# Mutating a minibinder against a Fis-like protein

A helical tyrosine sits at the heart of this site on a putative Fis-like DNA-binding protein from Legionellales, with a phenylalanine, a loop and several charged side chains nearby. All structures and binding effects described here were computed, not measured.

Target sequence: MTTIGNEAGDTTSSLAASVTQSVQKYFTELKGTDPVDLYQFVLEEIETPLFRAVMEHCKYNQSRAAIMLGISRGTLRTKLRRYFDDKYVGTRD

Starting binder: MSERERLIRRLMEIGGISRERAERLVDRALEAARRRGSEDEAEFRSVYLQIAILLRRRTGNKIVEIPAPLPSNPEEALRVLMRLVDEAASQ

Folding the sequences together gives this model.
């Protein structure tokens, strides 16, 4: 289940379509007012489930997760704290 | 415990988000209410809806109405936001 997408079924045609639909709904609910800080909001909504899924796949190995995500270990650590507080602190390796 | 801290903790619980994210959303809304410029009103509307969307995933797909008039100071903003969280929790 994605935090951005809300699909009627489990066969979403694509991740891109789900993001587009969620953003379009957001515009509709703003009723003509322009959003502020949309980039960061959408990024955080996508990255949270992404990092959760990858950390679980890697059995909480941060080095492996960083390689799989294609980001530095420092970047990963910063984002894990941002999205999950201290859940993954001290769980590496 | 301050009203700000109580709101942050409720948003974490009901919205299922980290403390860092909750603090940023709340503090953006409070600052927007403090400044009361036209850009700050857009900021408040955007943050309010972002919070509502986060809460909606835990409580259903209800369309959220943005308050009119907008809060004109941080104390009003805290009350408005706490009401939003409490209403989401009761659904």
């Amino acid at each position: 289940m994605t935090t951005i997408g809300n699909e009627a079924g489990d066969t979403t045609s694509s991740l891109a379509a789900s993001v587009t639909q969620s953003v379009q709904k957001y515009f509709t609910e703003l009723k003509g007012t322009d959003p502020v800080d949309l980039y960061q909001f959408v990024l955080e909504e996508i990255e949270t489930p992404l990092f959760r899924a990858v950390m679980e796949h890697c059995k909480y190995n941060q080095s492996r997760a960083a390689i799989m995500l294609g980001i530095s270990r420092g970047t990963l650590r910063t984002k894990l704290r941002r999205y999950f507080d201290d859940k993954y602190v001290g769980t590496r390796d | 415990m301050s009203e700000r801290e109580r709101l942050i903790r409720r948003l974490m619980e009901i919205g299922g988000i980290s403390r860092e994210r909750a603090e940023r959303l709340v503090d953006r809304a409070l600052e927007a209410a403090r400044r009361r410029g036209s850009e700050d009103e857009a900021e408040f509307r955007s943050v309010y809806l972002q919070i509502a969307i986060l809460l909606r995933r835990r409580t259903g797909n209800k369309i959220v109405e943005i308050p009119a008039p907008l809060p004109s100071n941080p104390e009003e903003a805290l009350r408005v936001l706490m009401r939003l969280v409490d209403e989401a929790a009761s659904q």

The binder's third helix lay across target Y26 and F41, while its second helix formed salt bridges with target D37, E44, E45 and R82. Each step mutated the parent, meaning the best design so far, and was judged against it. Mutated residues always belong to the binder, and the partners they touch to the target.

## Step 1: S46R+N61P

S46, in helix 3, hydrogen-bonded to the backbone of target V36, and loop residue N61 grazed K25. Our model estimated that S46R+N61P greatly diminished binding. No reliable pose emerged. Arginine may have crowded the target loop, or proline may have distorted the binder's own.

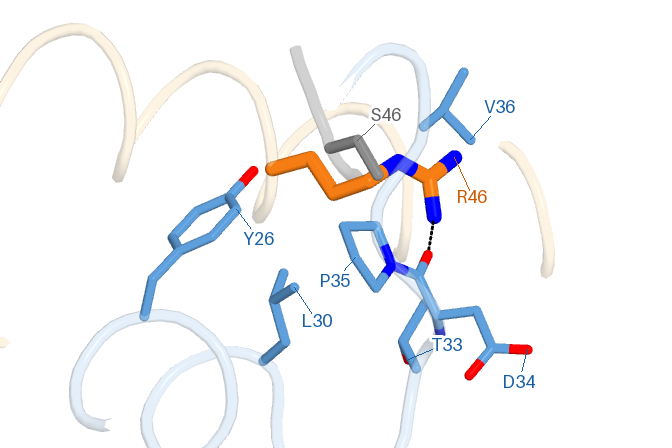
S46R near target Y26 and V36, with the old side chain gray, the new one orange and target residues blue. Each close-up shows one of several predicted models, with close polar atoms joined by dashes; the text goes by what most predictions agree on, which may be fewer bonds.

## Step 2: R24I+I66L

R24, in helix 2, formed a salt bridge with target E44, while loop residue I66 brushed E29 and L30. In predicted binding, the variant was severely impaired. It could not be placed with confidence, perhaps partly because isoleucine has no charge to offer E44.

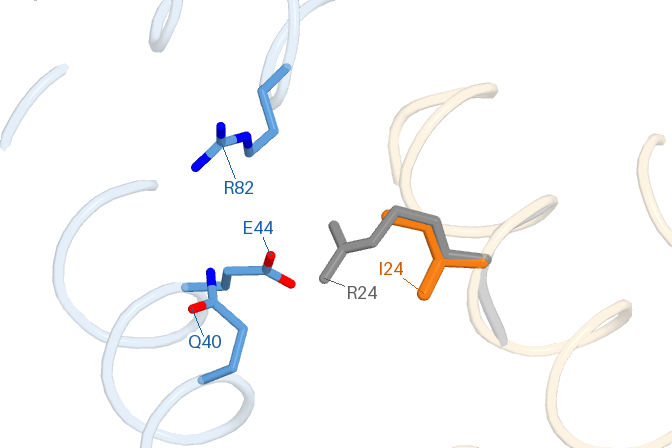
R24I laid onto the parent's pose, near target Q40, E44 and R82.

## Step 3: S46M+N61L

S46 sat against target V36 and bonded to its backbone, while N61 hardly reached K25. The variant's modelled grip loosened sharply. M46 rested on Y26 and V36 without that bond, L61 had no lasting contact, and binder Q50 lost its hydrogen bond to Y26. Nonpolar packing may have been a poor substitute for polar bonds.

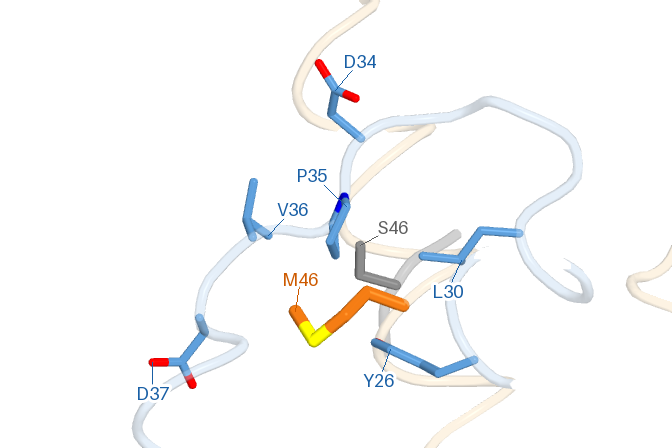
S46M beside target Y26, P35 and V36.

## Step 4: R45Y+L49F

In helix 3, R45 leaned on target T33, and L49 nestled among Y26, E29 and L30. Built from the parent, this variant was predicted to be a much weaker binder. Its placement was uncertain, though the aromatic rings may have fitted poorly where more adaptable side chains had been.

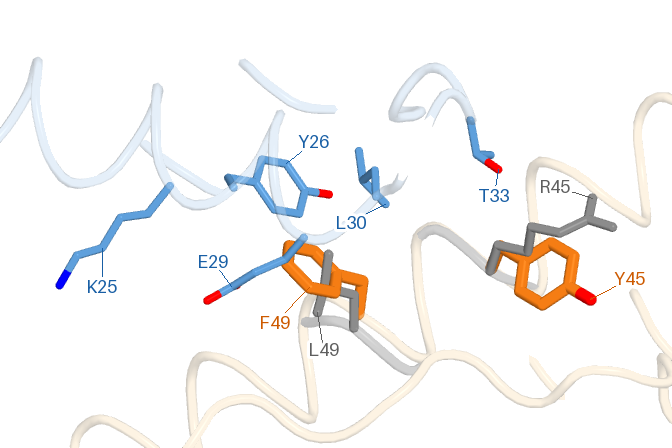
R45Y+L49F near target Y26, E29, L30 and T33.

## Step 5: G15A+I63N

G15, in helix 1, had no regular target partner, and loop residue I63 skimmed E29. For G15A+I63N, the model expected binding to rise, and the variant became the parent.

N63 hydrogen-bonded to target K25. Binder R24 lost its close approach to the like-charged target R82, although binder R57 also lost its salt bridge to E45. An amide suits a lysine neighbour, and alanine generally stabilizes helices better than glycine, so either mutation could have helped.

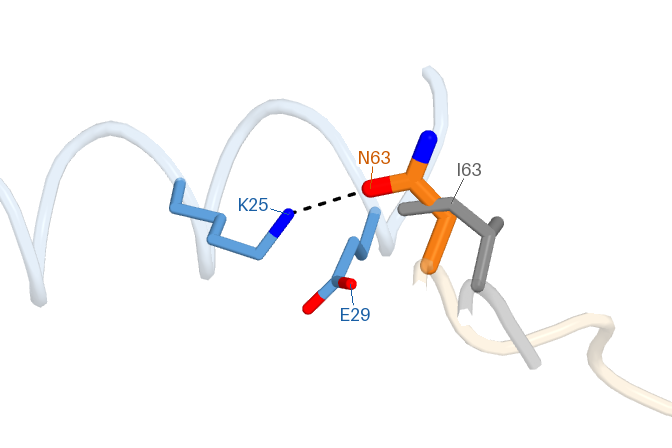
I63N beside target K25 and E29.

## Step 6: A42G+R56K

In helix 3, A42 lightly touched target D34 and V36, while R56 paired with E29 close to the positive K25. These mutations likely disfavored complex formation strongly. G42 only grazed T33, K56 scarcely reached E29, and binder S46 and L54 lost packing. A more flexible helix and a shorter basic side chain could both have contributed.

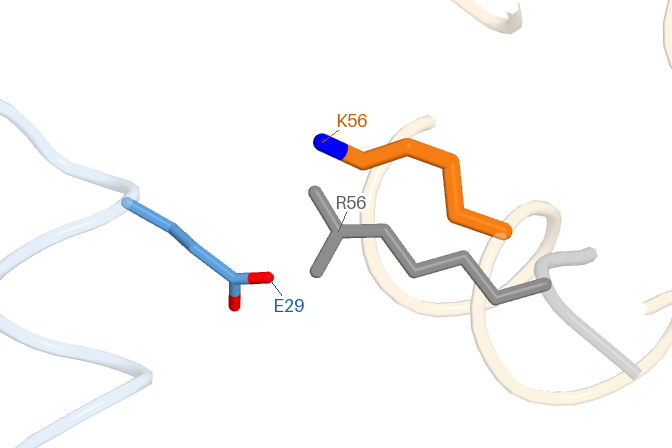
R56K near target E29, with the old binder laid onto the new pose.

## Step 7: L54H+N63T

L54, in helix 3, lay against target F41, and N63 bonded to K25. Our model estimated that L54H+N63T diminished binding. H54 made only glancing contact with F41 and E45, as did T63 with E29 and K31. The cost probably reflected poorer hydrophobic packing, the missing hydrogen bond, or both.

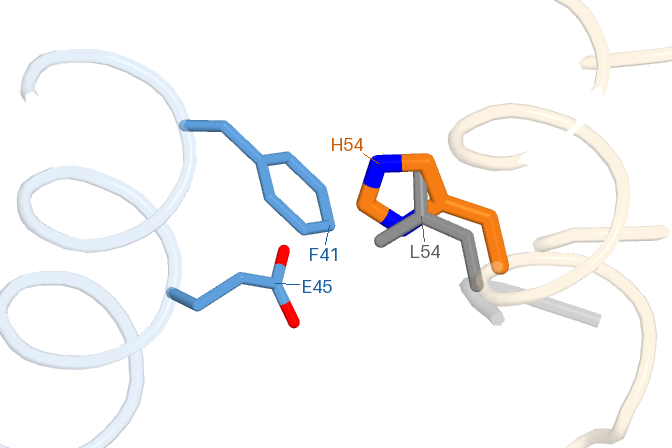
L54H beside target F41 and E45.

## Step 8: S46M+N63K

S46 hydrogen-bonded to target Y26 and V36, and N63 to K25. Computed binding was heavily impaired. M46 lay on P35 and V36 without hydrogen bonds, K63 found no stable partner, and binder I53 came off F41. Methionine again lacked serine's hydroxyl, and target K25 may have repelled the new lysine.

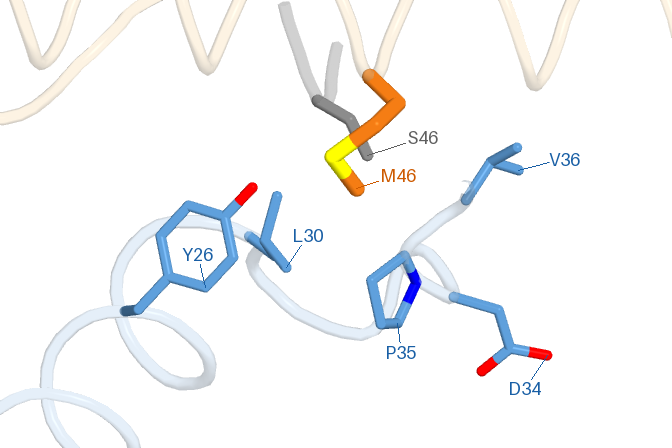
S46M near target Y26, P35 and V36.

## Step 9: E20L+E65D

E20, in helix 2, formed a salt bridge with target R82, while loop residue E65 brushed K31. The predicted grip loosened greatly. L20 rested on R81 instead, and D65 sat near the similarly negative E29. Losing an attraction while adding a repulsion plausibly explained the decline.

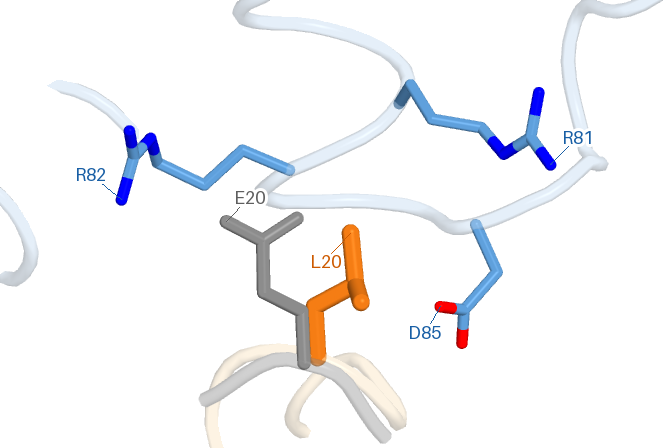
E20L beside target R81, R82 and D85.

## Step 10: K62E+V64I

In the binder loop, K62 grazed target E29, and the backbone of V64 hydrogen-bonded to it. The variant was predicted to bind about as well as the parent, which was kept. Neither new residue held a steady contact, but binder R57 regained its salt bridge to E45, so gains may have offset losses.

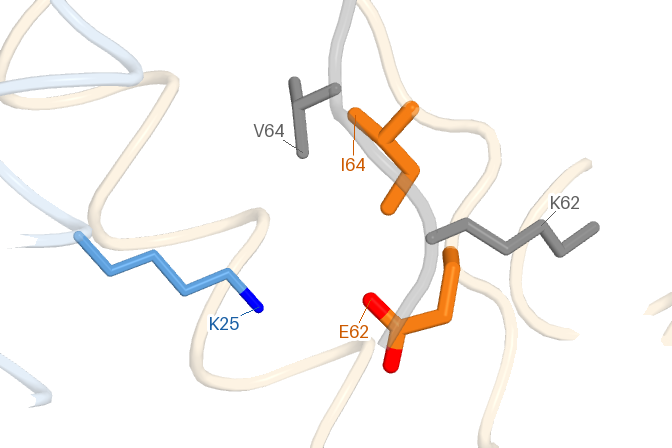
K62E+V64I near target K25, with the old binder laid onto the new pose.

## Step 11: S46N+N73S

S46 bonded to target Y26 and the V36 backbone, whereas loop residue N73 had no consistent partner. For S46N+N73S, the model expected binding to rise substantially, and both mutations were carried forward.

N46 hydrogen-bonded to target Y26 and the backbones of D34 and V36, while fitting against L30, P35 and V36. Asparagine's compact amide can both donate and accept hydrogen bonds, which appears to suit this loop better than methionine or arginine. S73 remained unengaged, but neither mutation was tested alone.

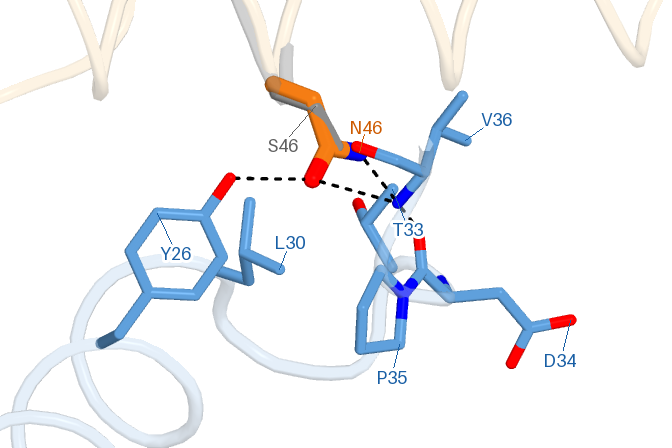
S46N among target Y26, L30, D34, P35 and V36.

## Step 12: R45D+I53Q

R45 rested on target T33, and I53, also in helix 3, spanned Y26 and F41. The pair likely disfavored complex formation by a wide margin. No dependable pose was found. Glutamine may have been too polar for the aromatic patch, and aspartate ill suited to the acidic target loop.

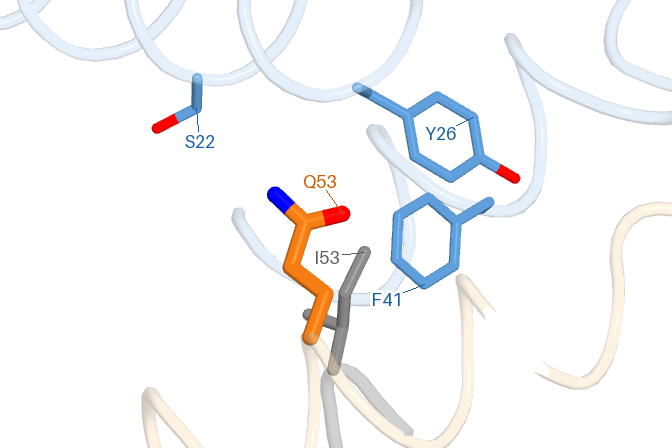
I53Q near target S22, Y26 and F41.

## Step 13: I53A+L54R

I53 covered target Y26 and F41, with L54 also against F41. Our model estimated that I53A+L54R sharply diminished binding. A53 kept F41 but lost Y26, while R54 touched F41 and formed salt bridges with E44 and E45. The added charge pairs apparently could not replace the hydrophobic bulk.

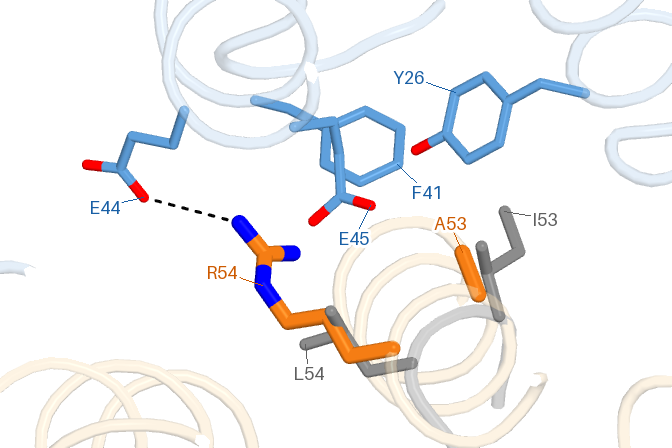
I53A+L54R beside target Y26, F41, E44 and E45.

## Step 14: S18E+L49Y

Loop residue S18 bonded to the backbone of target R82 and touched Y83, while L49 contacted Y26, E29 and L30. Binding, as modelled, was badly impaired. The complex had no trustworthy arrangement. Both replacements were larger, so crowding at either site was possible.

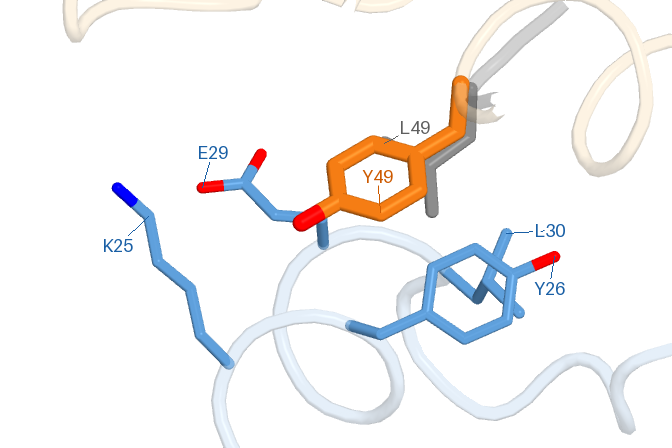
L49Y near target Y26, E29 and L30.

## Step 15: N46S+N63I

N46 hydrogen-bonded to target Y26, D34 and V36, and N63 to K25. With both starting residues restored, the predicted grip loosened markedly. S46 engaged only V36, I63 had no steady partner, and binder V64 lost its bond to E29. This suggested that the asparagines mattered, without separating their contributions.

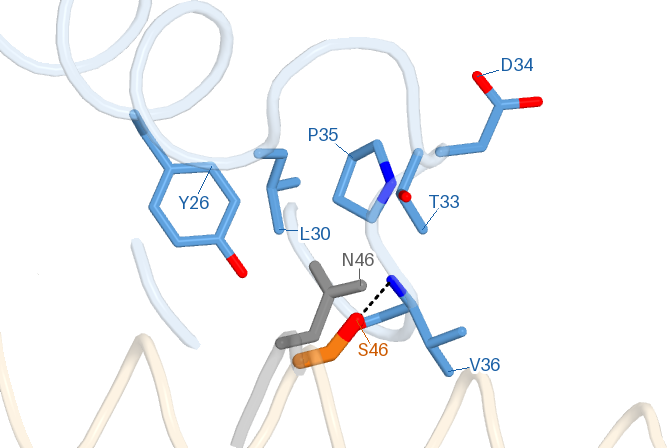
N46S beside target Y26, D34 and V36.

## Step 16: E20D+Q50W

E20 paired with target R82, while Q50, in helix 3, bonded to Y26 and lay against Y26 and F41. The variant was predicted to be a far weaker binder than its parent.

D20 touched R82 without a salt bridge. W50 reached additional target residues, including P35 and L38, but both it and binder N46 lacked hydrogen bonds to Y26. Broader contact may have come at the expense of precise polar geometry.

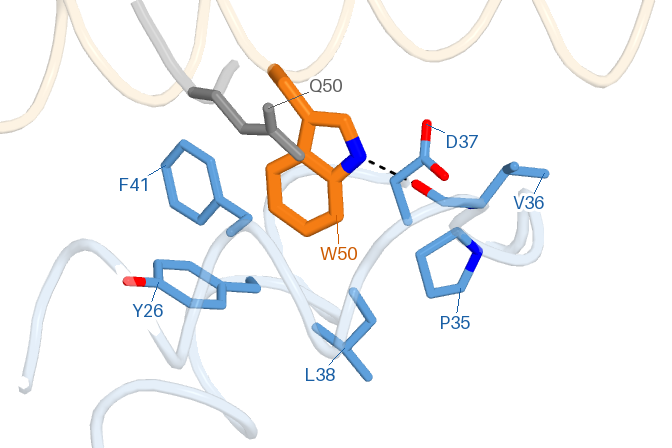
Q50W among target Y26, P35, L38 and F41.

## Step 17: E20R+N61W

E20 held its salt bridge to target R82, and N61 skimmed K25. For E20R+N61W, the model expected binding to fall. R20 lay against R81 and R82 and hydrogen-bonded to R81 and D85. W61 made no lasting contact, and binder N63 lost its bond to K25. The new bonds seemingly did not repay that loss and the missing charge pair.

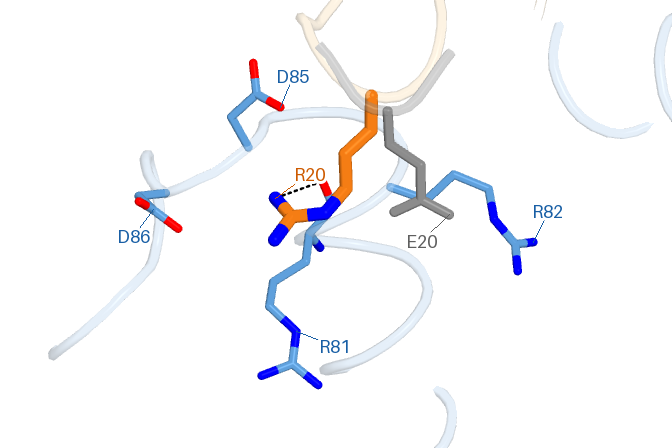
E20R near target R81, R82 and D85.

## What this target wants from a binder

The best design came from step 11 and carried G15A+S46N+I63N+N73S. It was predicted to bind far better than the start, with a confidently modelled interface.

Final binder: MSERERLIRRLMEIAGISRERAERLVDRALEAARRRGSEDEAEFRNVYLQIAILLRRRTGNKNVEIPAPLPSSPEEALRVLMRLVDEAASQ

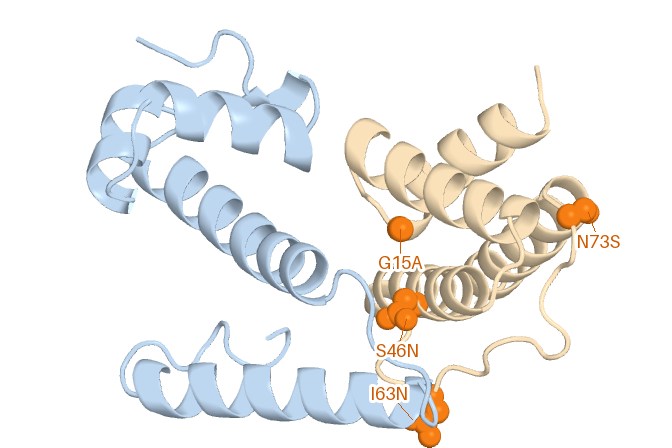
The final complex, with the target pale blue, the binder pale orange and side chains that differ from the start as orange spheres.

The predictions favor aliphatic side chains at binder positions 49, 53 and 54, covering target Y26, L30 and F41. Beside these they favor amides: binder N46 for the target loop backbone and Y26, Q50 for Y26, and N63 for K25. Around helix 2, they favor a small polar S18 and complementary charges, with binder E20 facing target R82, and binder R21, R24 and R28 facing the acidic target residues D37, E44 and E45.

Because mutations came in pairs, the cautions are inferences. The predictions argue against long side chains at binder position 46, aromatic rings at 49 or 50, small or polar replacements at 53 and 54, and breaking the salt bridges at 20, 24 or 56.